# Tuning a nanobody against a Pseudomonas ferredoxin

The target is a Pseudomonas ferredoxin subunit belonging to a nitrite reductase or a ring-hydroxylating dioxygenase. The site spans strands, loops and a short helical stretch, mixing arginines with hydrophobic side chains.

Target sequence: MDFEKTVARSALPEGGKVVVEVRGHSILLCRLQGQVLAVQNRCTHAGSRLDSGLIAEGSIRCPLHGVRFDLHTGQCLNVRLGCAPLKCFATRETGDHIEVEAIEH

Starting binder, a 120-residue nanobody: QVQLQESGGGLVQAGGSLRLSCAASGSTFNILAMDWDRQAPGKQRELVATIFSDGLTDYADSVKGRFTISRDNAKNTVYLQMNSLKPEDTAVYYCNAFQQVGRGAFKYYWGQGTQVTVSS

Predicted starting complex, target first:
Amino acid sequence: MDFEKTVARSALPEGGKVVVEVRGHSILLCRLQGQVLAVQNRCTHAGSRLDSGLIAEGSIRCPLHGVRFDLHTGQCLNVRLGCAPLKCFATRETGDHIEVEAIEH
Amino acid sequence: QVQLQESGGGLVQAGGSLRLSCAASGSTFNILAMDWDRQAPGKQRELVATIFSDGLTDYADSVKGRFTISRDNAKNTVYLQMNSLKPEDTAVYYCNAFQQVGRGAFKYYWGQGTQVTVSS
Repeated sequence: MDFEKTVARSALPEGGKVVVEVRGHSILLCRLQGQVLAVQNRCTHAGSRLDSGLIAEGSIRCPLHGVRFDLHTGQCLNVRLGCAPLKCFATRETGDHIEVEAIEH
Repeated sequence: QVQLQESGGGLVQAGGSLRLSCAASGSTFNILAMDWDRQAPGKQRELVATIFSDGLTDYADSVKGRFTISRDNAKNTVYLQMNSLKPEDTAVYYCNAFQQVGRGAFKYYWGQGTQVTVSS
């Protein structure tokens, strides 16, 4: 599994989010309870970017219609909508930086 | 800014019913969705039901067919009708609202919660 160096650890405080680009993927990074989580930065409902949405209780809310996705699993919590899960990416913190799984586009 | 006040919780026997209310006050403009979440002791908070601004509703599988979310726009109040209650429905129930306050700008609001206890 290949990892790519991204933002500094300090760029992602607890409860924060930041967008990174890795191998053509737009990826939303979040820090929740000390953990760095990474999901695709595109809602599977209508294709909106997720970065302007809000995080609460381990989920992100899409800014377009308010659809909720679990940040640990990528699953759409509004099950009746039938949205595909968000793609999740492995992360690790090495030295002063956050590394993200590098998946070819 | 929006303030949310839950009410209607209490103690009820299994098989019984309760109706929760979430009254919204303040600038309730452009609320895109309102949810009920619940949290039982020692468990993670879980989504129970959603009502979207267009009136579409959604439910967790564990409550589908027993719970109904609805909205009275004249009162700025969202309801959760809970029928056929089971002991596993015991939890603190929280109302929340997701509001667009500008282009690319959003706010989340949470109520303080209301306790529902279902005895066997």

Numbering is sequential along each chain and follows no antibody scheme. Every structure and outcome here is computed, and none is measured.

At the start, the binder's CDR3 lies over the target's Leu54, Arg61 and Pro63, while CDR2 meets the stretch from Asn78 to Leu81. Binder Asp35 and Asp37 supply salt bridges. Each design is made from the best so far, the reference, and replaces it only if predicted binding improves.

## 1. Aspartate 58 to glutamate and tyrosine 108 to methionine

Asp58 in CDR2 hydrogen-bonds to the target backbone at Val79 and Arg80. Tyr108 in CDR3 lies against target Leu54, Ala56 and Arg61, hydrogen-bonding to the arginine. With both swaps, predicted binding is weaker. No reliable pose emerges, and the loss cannot be assigned to either swap alone.

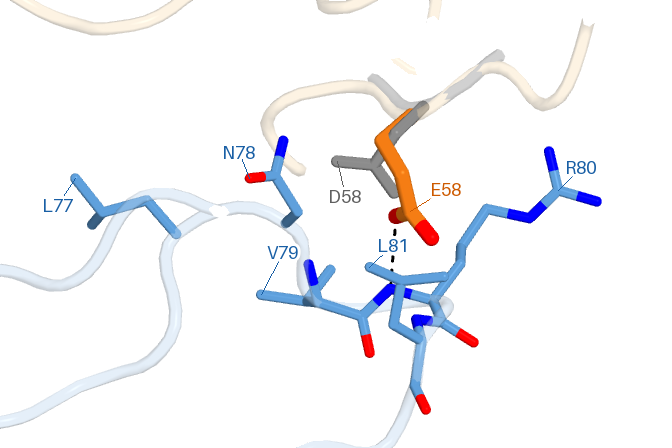
Aspartate 58 to glutamate near target Asn78 and Arg80, with the old side chain gray, the new one orange and the target's residues blue. Dashes in these pictures mark polar contacts in a single prediction; the discussion ignores those that don't recur across predictions.

## 2. Phenylalanine 106 to tyrosine

Phe106 in CDR3 rests on target Ser52, Leu54 and Pro63. Adding a hydroxyl weakens the modelled interaction. The pose is uncertain, but a polar tip may be awkward to accommodate against leucine and proline.

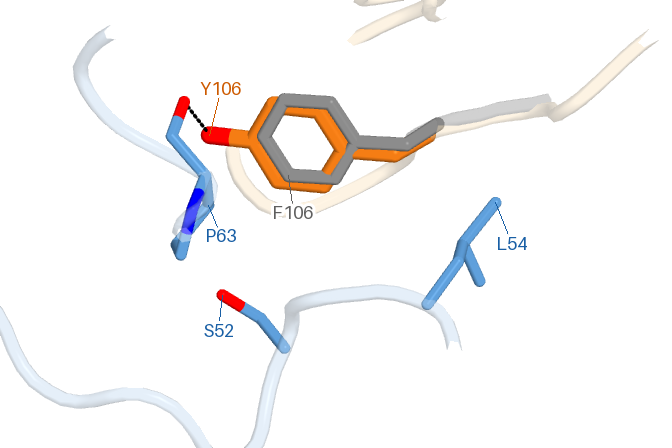
Phenylalanine 106 to tyrosine, beside target Ser52, Leu54 and Pro63.

## 3. Asparagine 96 to serine

Asn96, at the base of CDR3, hydrogen-bonds to target Arg61. Predicted binding is weaker with serine. The binder cannot be placed reliably, though the shorter side chain plausibly falls short of the arginine.

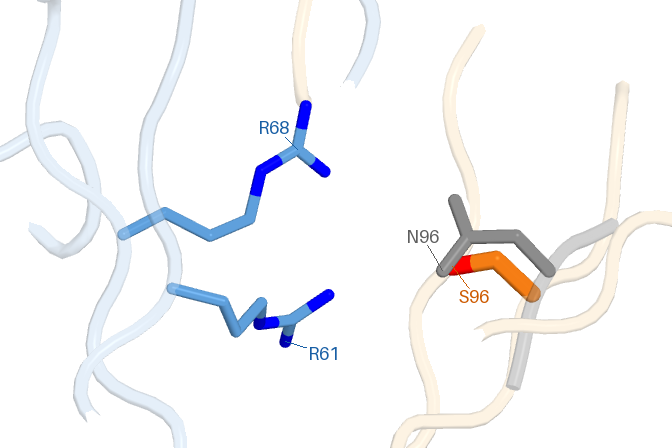
Asparagine 96 to serine, with target Arg61 and Arg68.

## 4. Alanine 33 to lysine

Ala33 in CDR1 just grazes target Arg61. With lysine here, the modelled interaction gets much weaker, and the pose is unresolved. A long, positive side chain probably brings both crowding and repulsion next to the arginine.

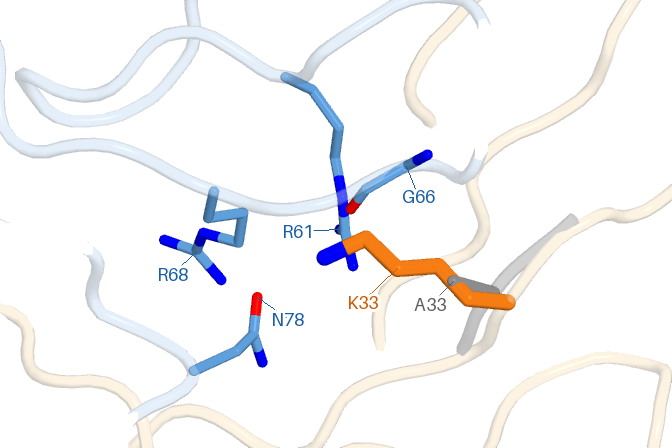
Alanine 33 to lysine, overlaid on the reference pose near target Arg61 and Arg68.

## 5. Tyrosine 108 to phenylalanine

This swap keeps the ring that meets target Leu54, Ala56 and Arg61 but removes its hydroxyl. Predicted binding comes out weaker. There is no dependable structure to inspect, but the ring may suit this spot only when it also hydrogen-bonds to Arg61.

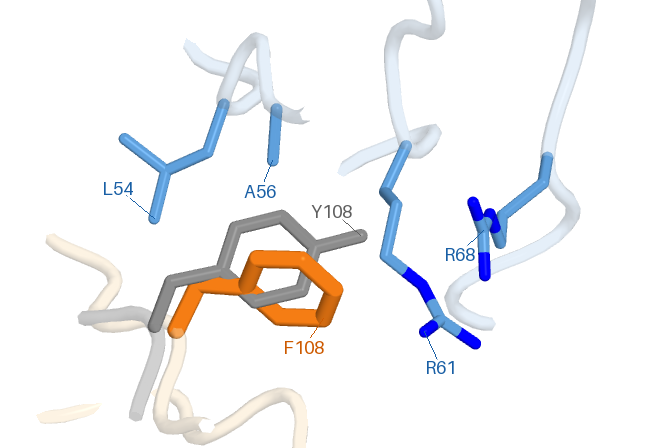
Tyrosine 108 to phenylalanine, against target Leu54, Ala56 and Arg61.

## 6. Lysine 107 to tryptophan

Lys107 in CDR3 makes only glancing contact with target Leu54. Tryptophan makes the modelled interaction weaker and leaves the docking uncertain. So light an original contact does not explain the loss.

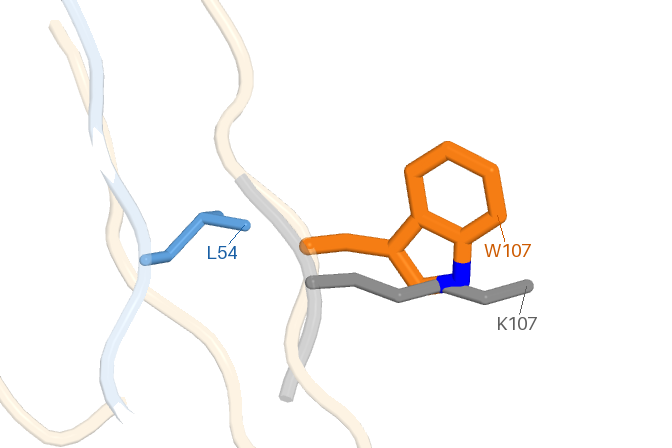
Lysine 107 to tryptophan, next to target Leu54.

## 7. Phenylalanine 98 to leucine

Phe98 in CDR3 nestles among target Leu54, Arg61, Pro63 and Gly66. Predicted binding is much weaker with leucine, and no convincing pose remains. Hydrophobicity alone seems insufficient, perhaps because it takes a broad, flat ring to span this surface.

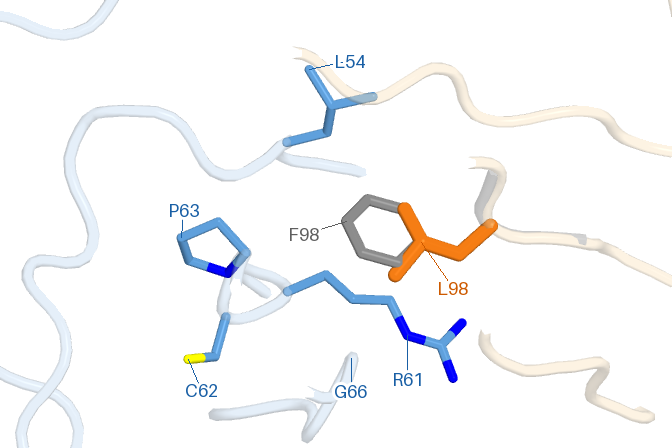
Phenylalanine 98 to leucine, overlaid on the reference pose among target Leu54, Arg61, Pro63 and Gly66.

## 8. Tyrosine 108 to leucine

Here Tyr108 gives up both its ring, which covers target Leu54 and Ala56, and its hydrogen bond to target Arg61. The modelled interaction gets stronger, and this design becomes the reference.

Leu108 only brushes the same residues, so the contacts do not account for the gain. Since phenylalanine fares poorly, as does methionine in a paired swap, a compact, branched shape may be what helps. The hydrogen bond is evidently dispensable with leucine in place.

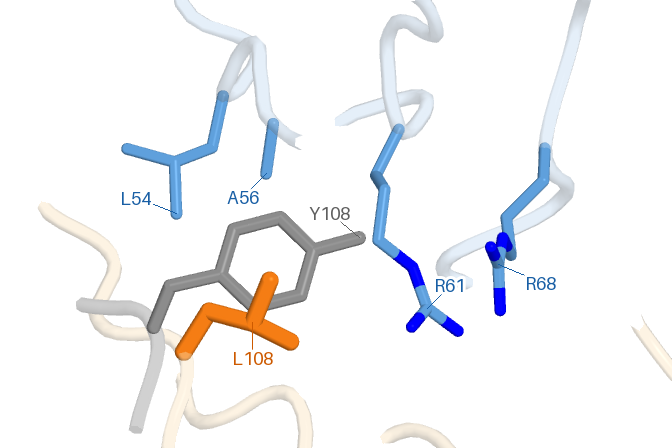
Tyrosine 108 to leucine, with target Leu54, Ala56 and Arg61.

## 9. Leucine 32 to tyrosine

Leu32 in CDR1 skims the target loop of Pro63, Leu64 and His65. The swap leaves predicted binding much weaker, without a trustworthy pose. There may be too little room beside this loop for a longer, rigid side chain.

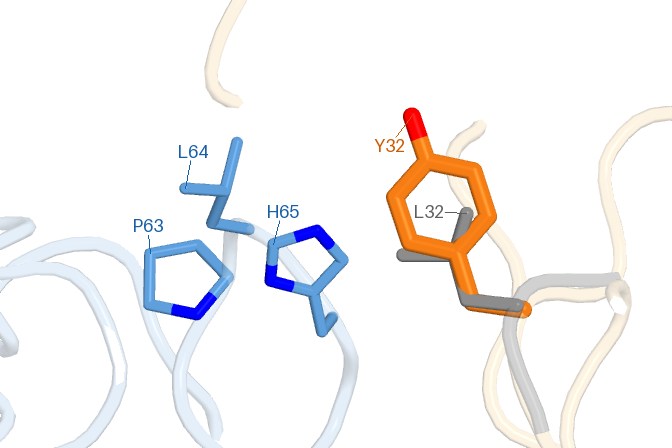
Leucine 32 to tyrosine, beside target Pro63, Leu64 and His65.

## 10. Threonine 50 to leucine and phenylalanine 106 to lysine

Thr50 in CDR2 hydrogen-bonds to target Asn78, and Phe106 now leans on target Ser52 and Pro63. Together the swaps make the modelled interaction much weaker, and the new contacts cannot be read. Leucine lacks threonine's hydroxyl and lysine puts a charge where a ring sat, so either could be responsible.

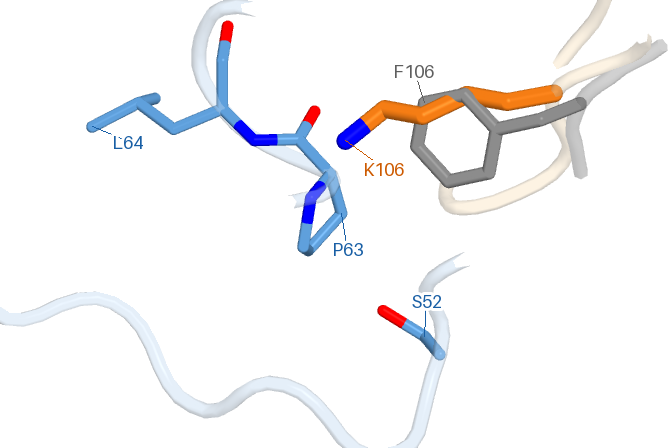
Phenylalanine 106 to lysine, overlaid on the reference pose near target Ser52, Pro63 and Leu64.

## 11. Phenylalanine 52 to isoleucine

Phe52 in CDR2 reaches across target His65, Val67, Asn78 and Leu81. With isoleucine, predicted binding is much weaker. Ile52 keeps only the His65 contact, and a new salt bridge from binder Arg45 to target Glu57 does not compensate. The ring's reach to the hydrophobic Val67 and Leu81 is probably what matters.

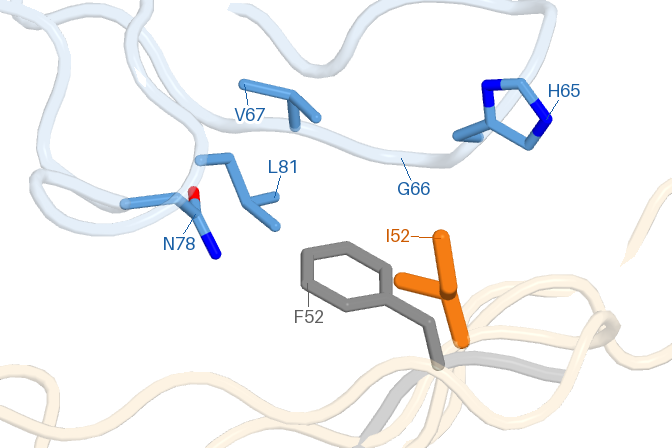
Phenylalanine 52 to isoleucine, among target His65, Val67, Asn78 and Leu81.

## 12. Tyrosine 59 to arginine

Tyr59 in CDR2 lightly touches target Val79 and Arg80. Predicted binding is stronger with arginine, which joins Leu108 in the reference.

Arg59 lies against target Arg80 despite their shared charge, while binder Lys64 is no longer close to that residue. Arginines can stack through their flat guanidinium groups, but one like-charge pairing has replaced another, so the reason for the gain is unclear.

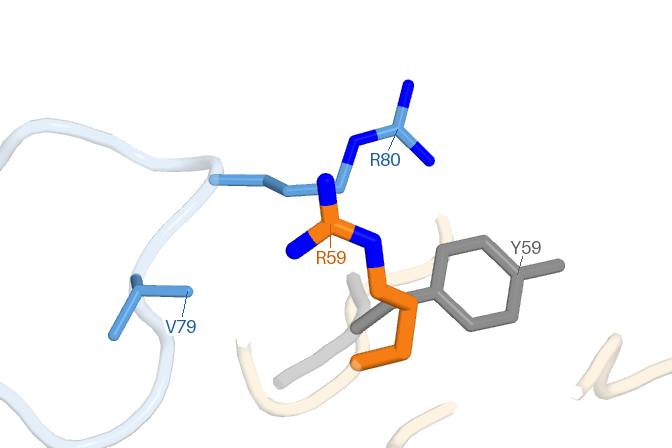
Tyrosine 59 to arginine, beside target Val79 and Arg80.

## 13. Aspartate 35 to serine and phenylalanine 106 to methionine

Asp35 in CDR1 forms salt bridges with target Arg61 and Arg68, and Phe106 sits on target Ser52, Leu54 and Pro63. The modelled interaction gets stronger, and both swaps pass into the reference.

Ser35 loses the salt bridges and scarcely reaches Arg68, while Met106 settles on target Gly53, Leu54 and Pro63. Elsewhere in the binder, Leu32 closes onto target His65, Leu108 onto target Leu54, and Arg45 forms a salt bridge with target Glu57. Binder Phe98 loses its packing against target Cys62 and Pro63. This broad resettling may outweigh the lost charge pairs, though neither swap can be credited alone.

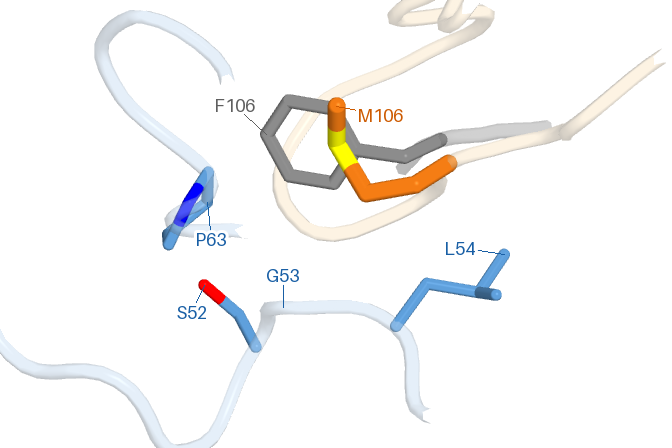
Phenylalanine 106 to methionine, with target Ser52, Gly53, Leu54 and Pro63.

## 14. Arginine 59 to lysine

Arg59 rests against target Arg80, and lysine preserves its charge. Predicted binding is essentially unchanged, so the reference keeps arginine. Lys59 merely grazes target Val79, suggesting that the contact between the arginines contributes little.

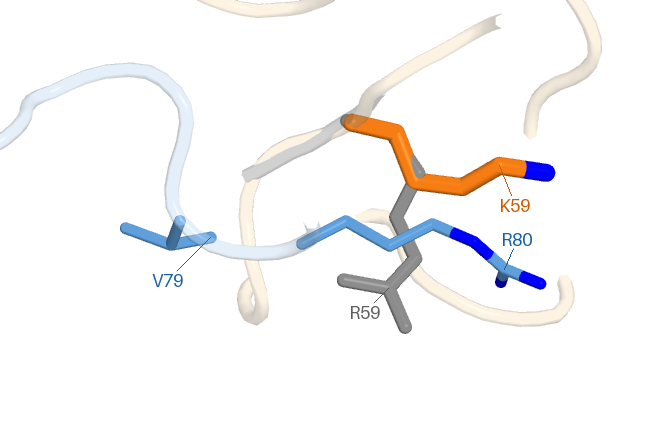
Arginine 59 to lysine, near target Val79 and Arg80.

## 15. Aspartate 58 to valine

In the reference, Asp58 hydrogen-bonds to target Asn78 as well as the backbone of Val79 and Arg80. The modelled interaction gets much weaker with valine, and no settled pose appears. Valine's side chain cannot make these bonds, which likely anchor CDR2 to the helical stretch. The glutamate in design 1 fits a need for exact reach too, without proving it.

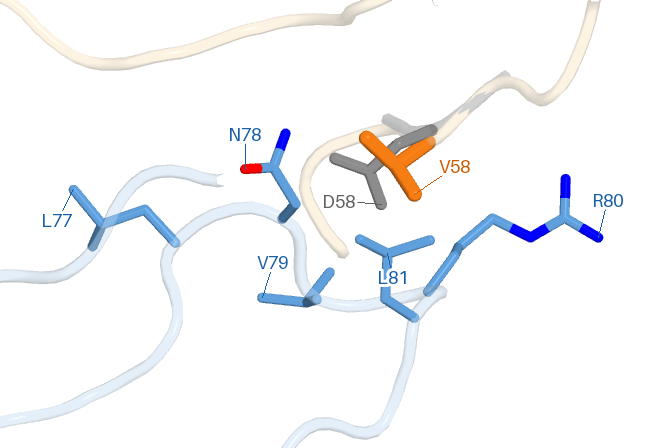
Aspartate 58 to valine, overlaid on the reference pose at target Asn78, Val79 and Arg80.

## 16. Arginine 59 to isoleucine

This swap replaces the positive side chain beside target Arg80 with a hydrophobic one. Predicted binding stays about level, and the reference stands. Ile59 has only faint contact with target Val79 and Arg80, while binder Lys64 comes to rest against Arg80. With arginine, lysine and isoleucine performing alike, the gain in design 12 may come mainly from removing tyrosine.

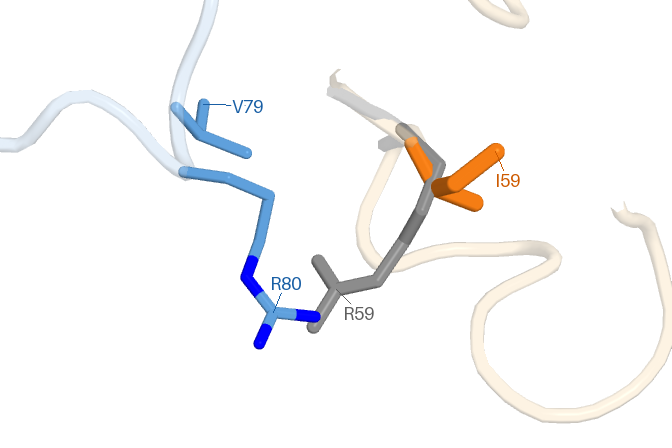
Arginine 59 to isoleucine, with target Val79 and Arg80.

## The final design and what the target wants

Design 13 is the best overall, carrying Ser35, Arg59, Met106 and Leu108. Its predicted binding is much stronger than the starting nanobody's, and its interface is modelled with confidence.

Final sequence: QVQLQESGGGLVQAGGSLRLSCAASGSTFNILAMSWDRQAPGKQRELVATIFSDGLTDRADSVKGRFTISRDNAKNTVYLQMNSLKPEDTAVYYCNAFQQVGRGAMKLYWGQGTQVTVSS

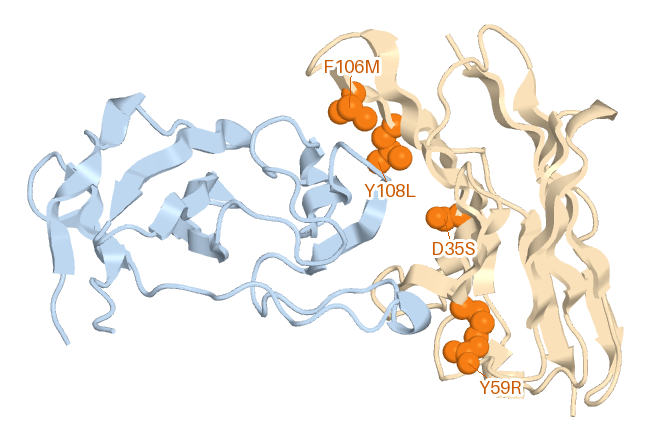
The whole final complex, with the target pale blue, the binder pale orange and the side chains that differ from the start as orange spheres.

The predictions favor aromatic rings at binder positions 52 and 98, the first over target Val67 and Leu81, the second over target Leu54 and Arg61. They also favor short polar partners: Asp58 for the backbone of the target's helical stretch, Asn96 for its Arg61 and, less certainly, Thr50 for its Asn78. Framework Asp37 and Arg45 pair with target Arg68 and Glu57, though neither is tested by a swap.

Around target Leu54, the preferred binder side chains are nonaromatic and hydrophobic: leucine at 108 and methionine at 106, the latter tested only alongside serine at 35. Position 59 accepts arginine, lysine or isoleucine. The predictions argue against lysine at 33, bulky aromatics at 32 and 107, tyrosine at 106, phenylalanine at 108, and aliphatic replacements for Phe52, Asp58 or Phe98.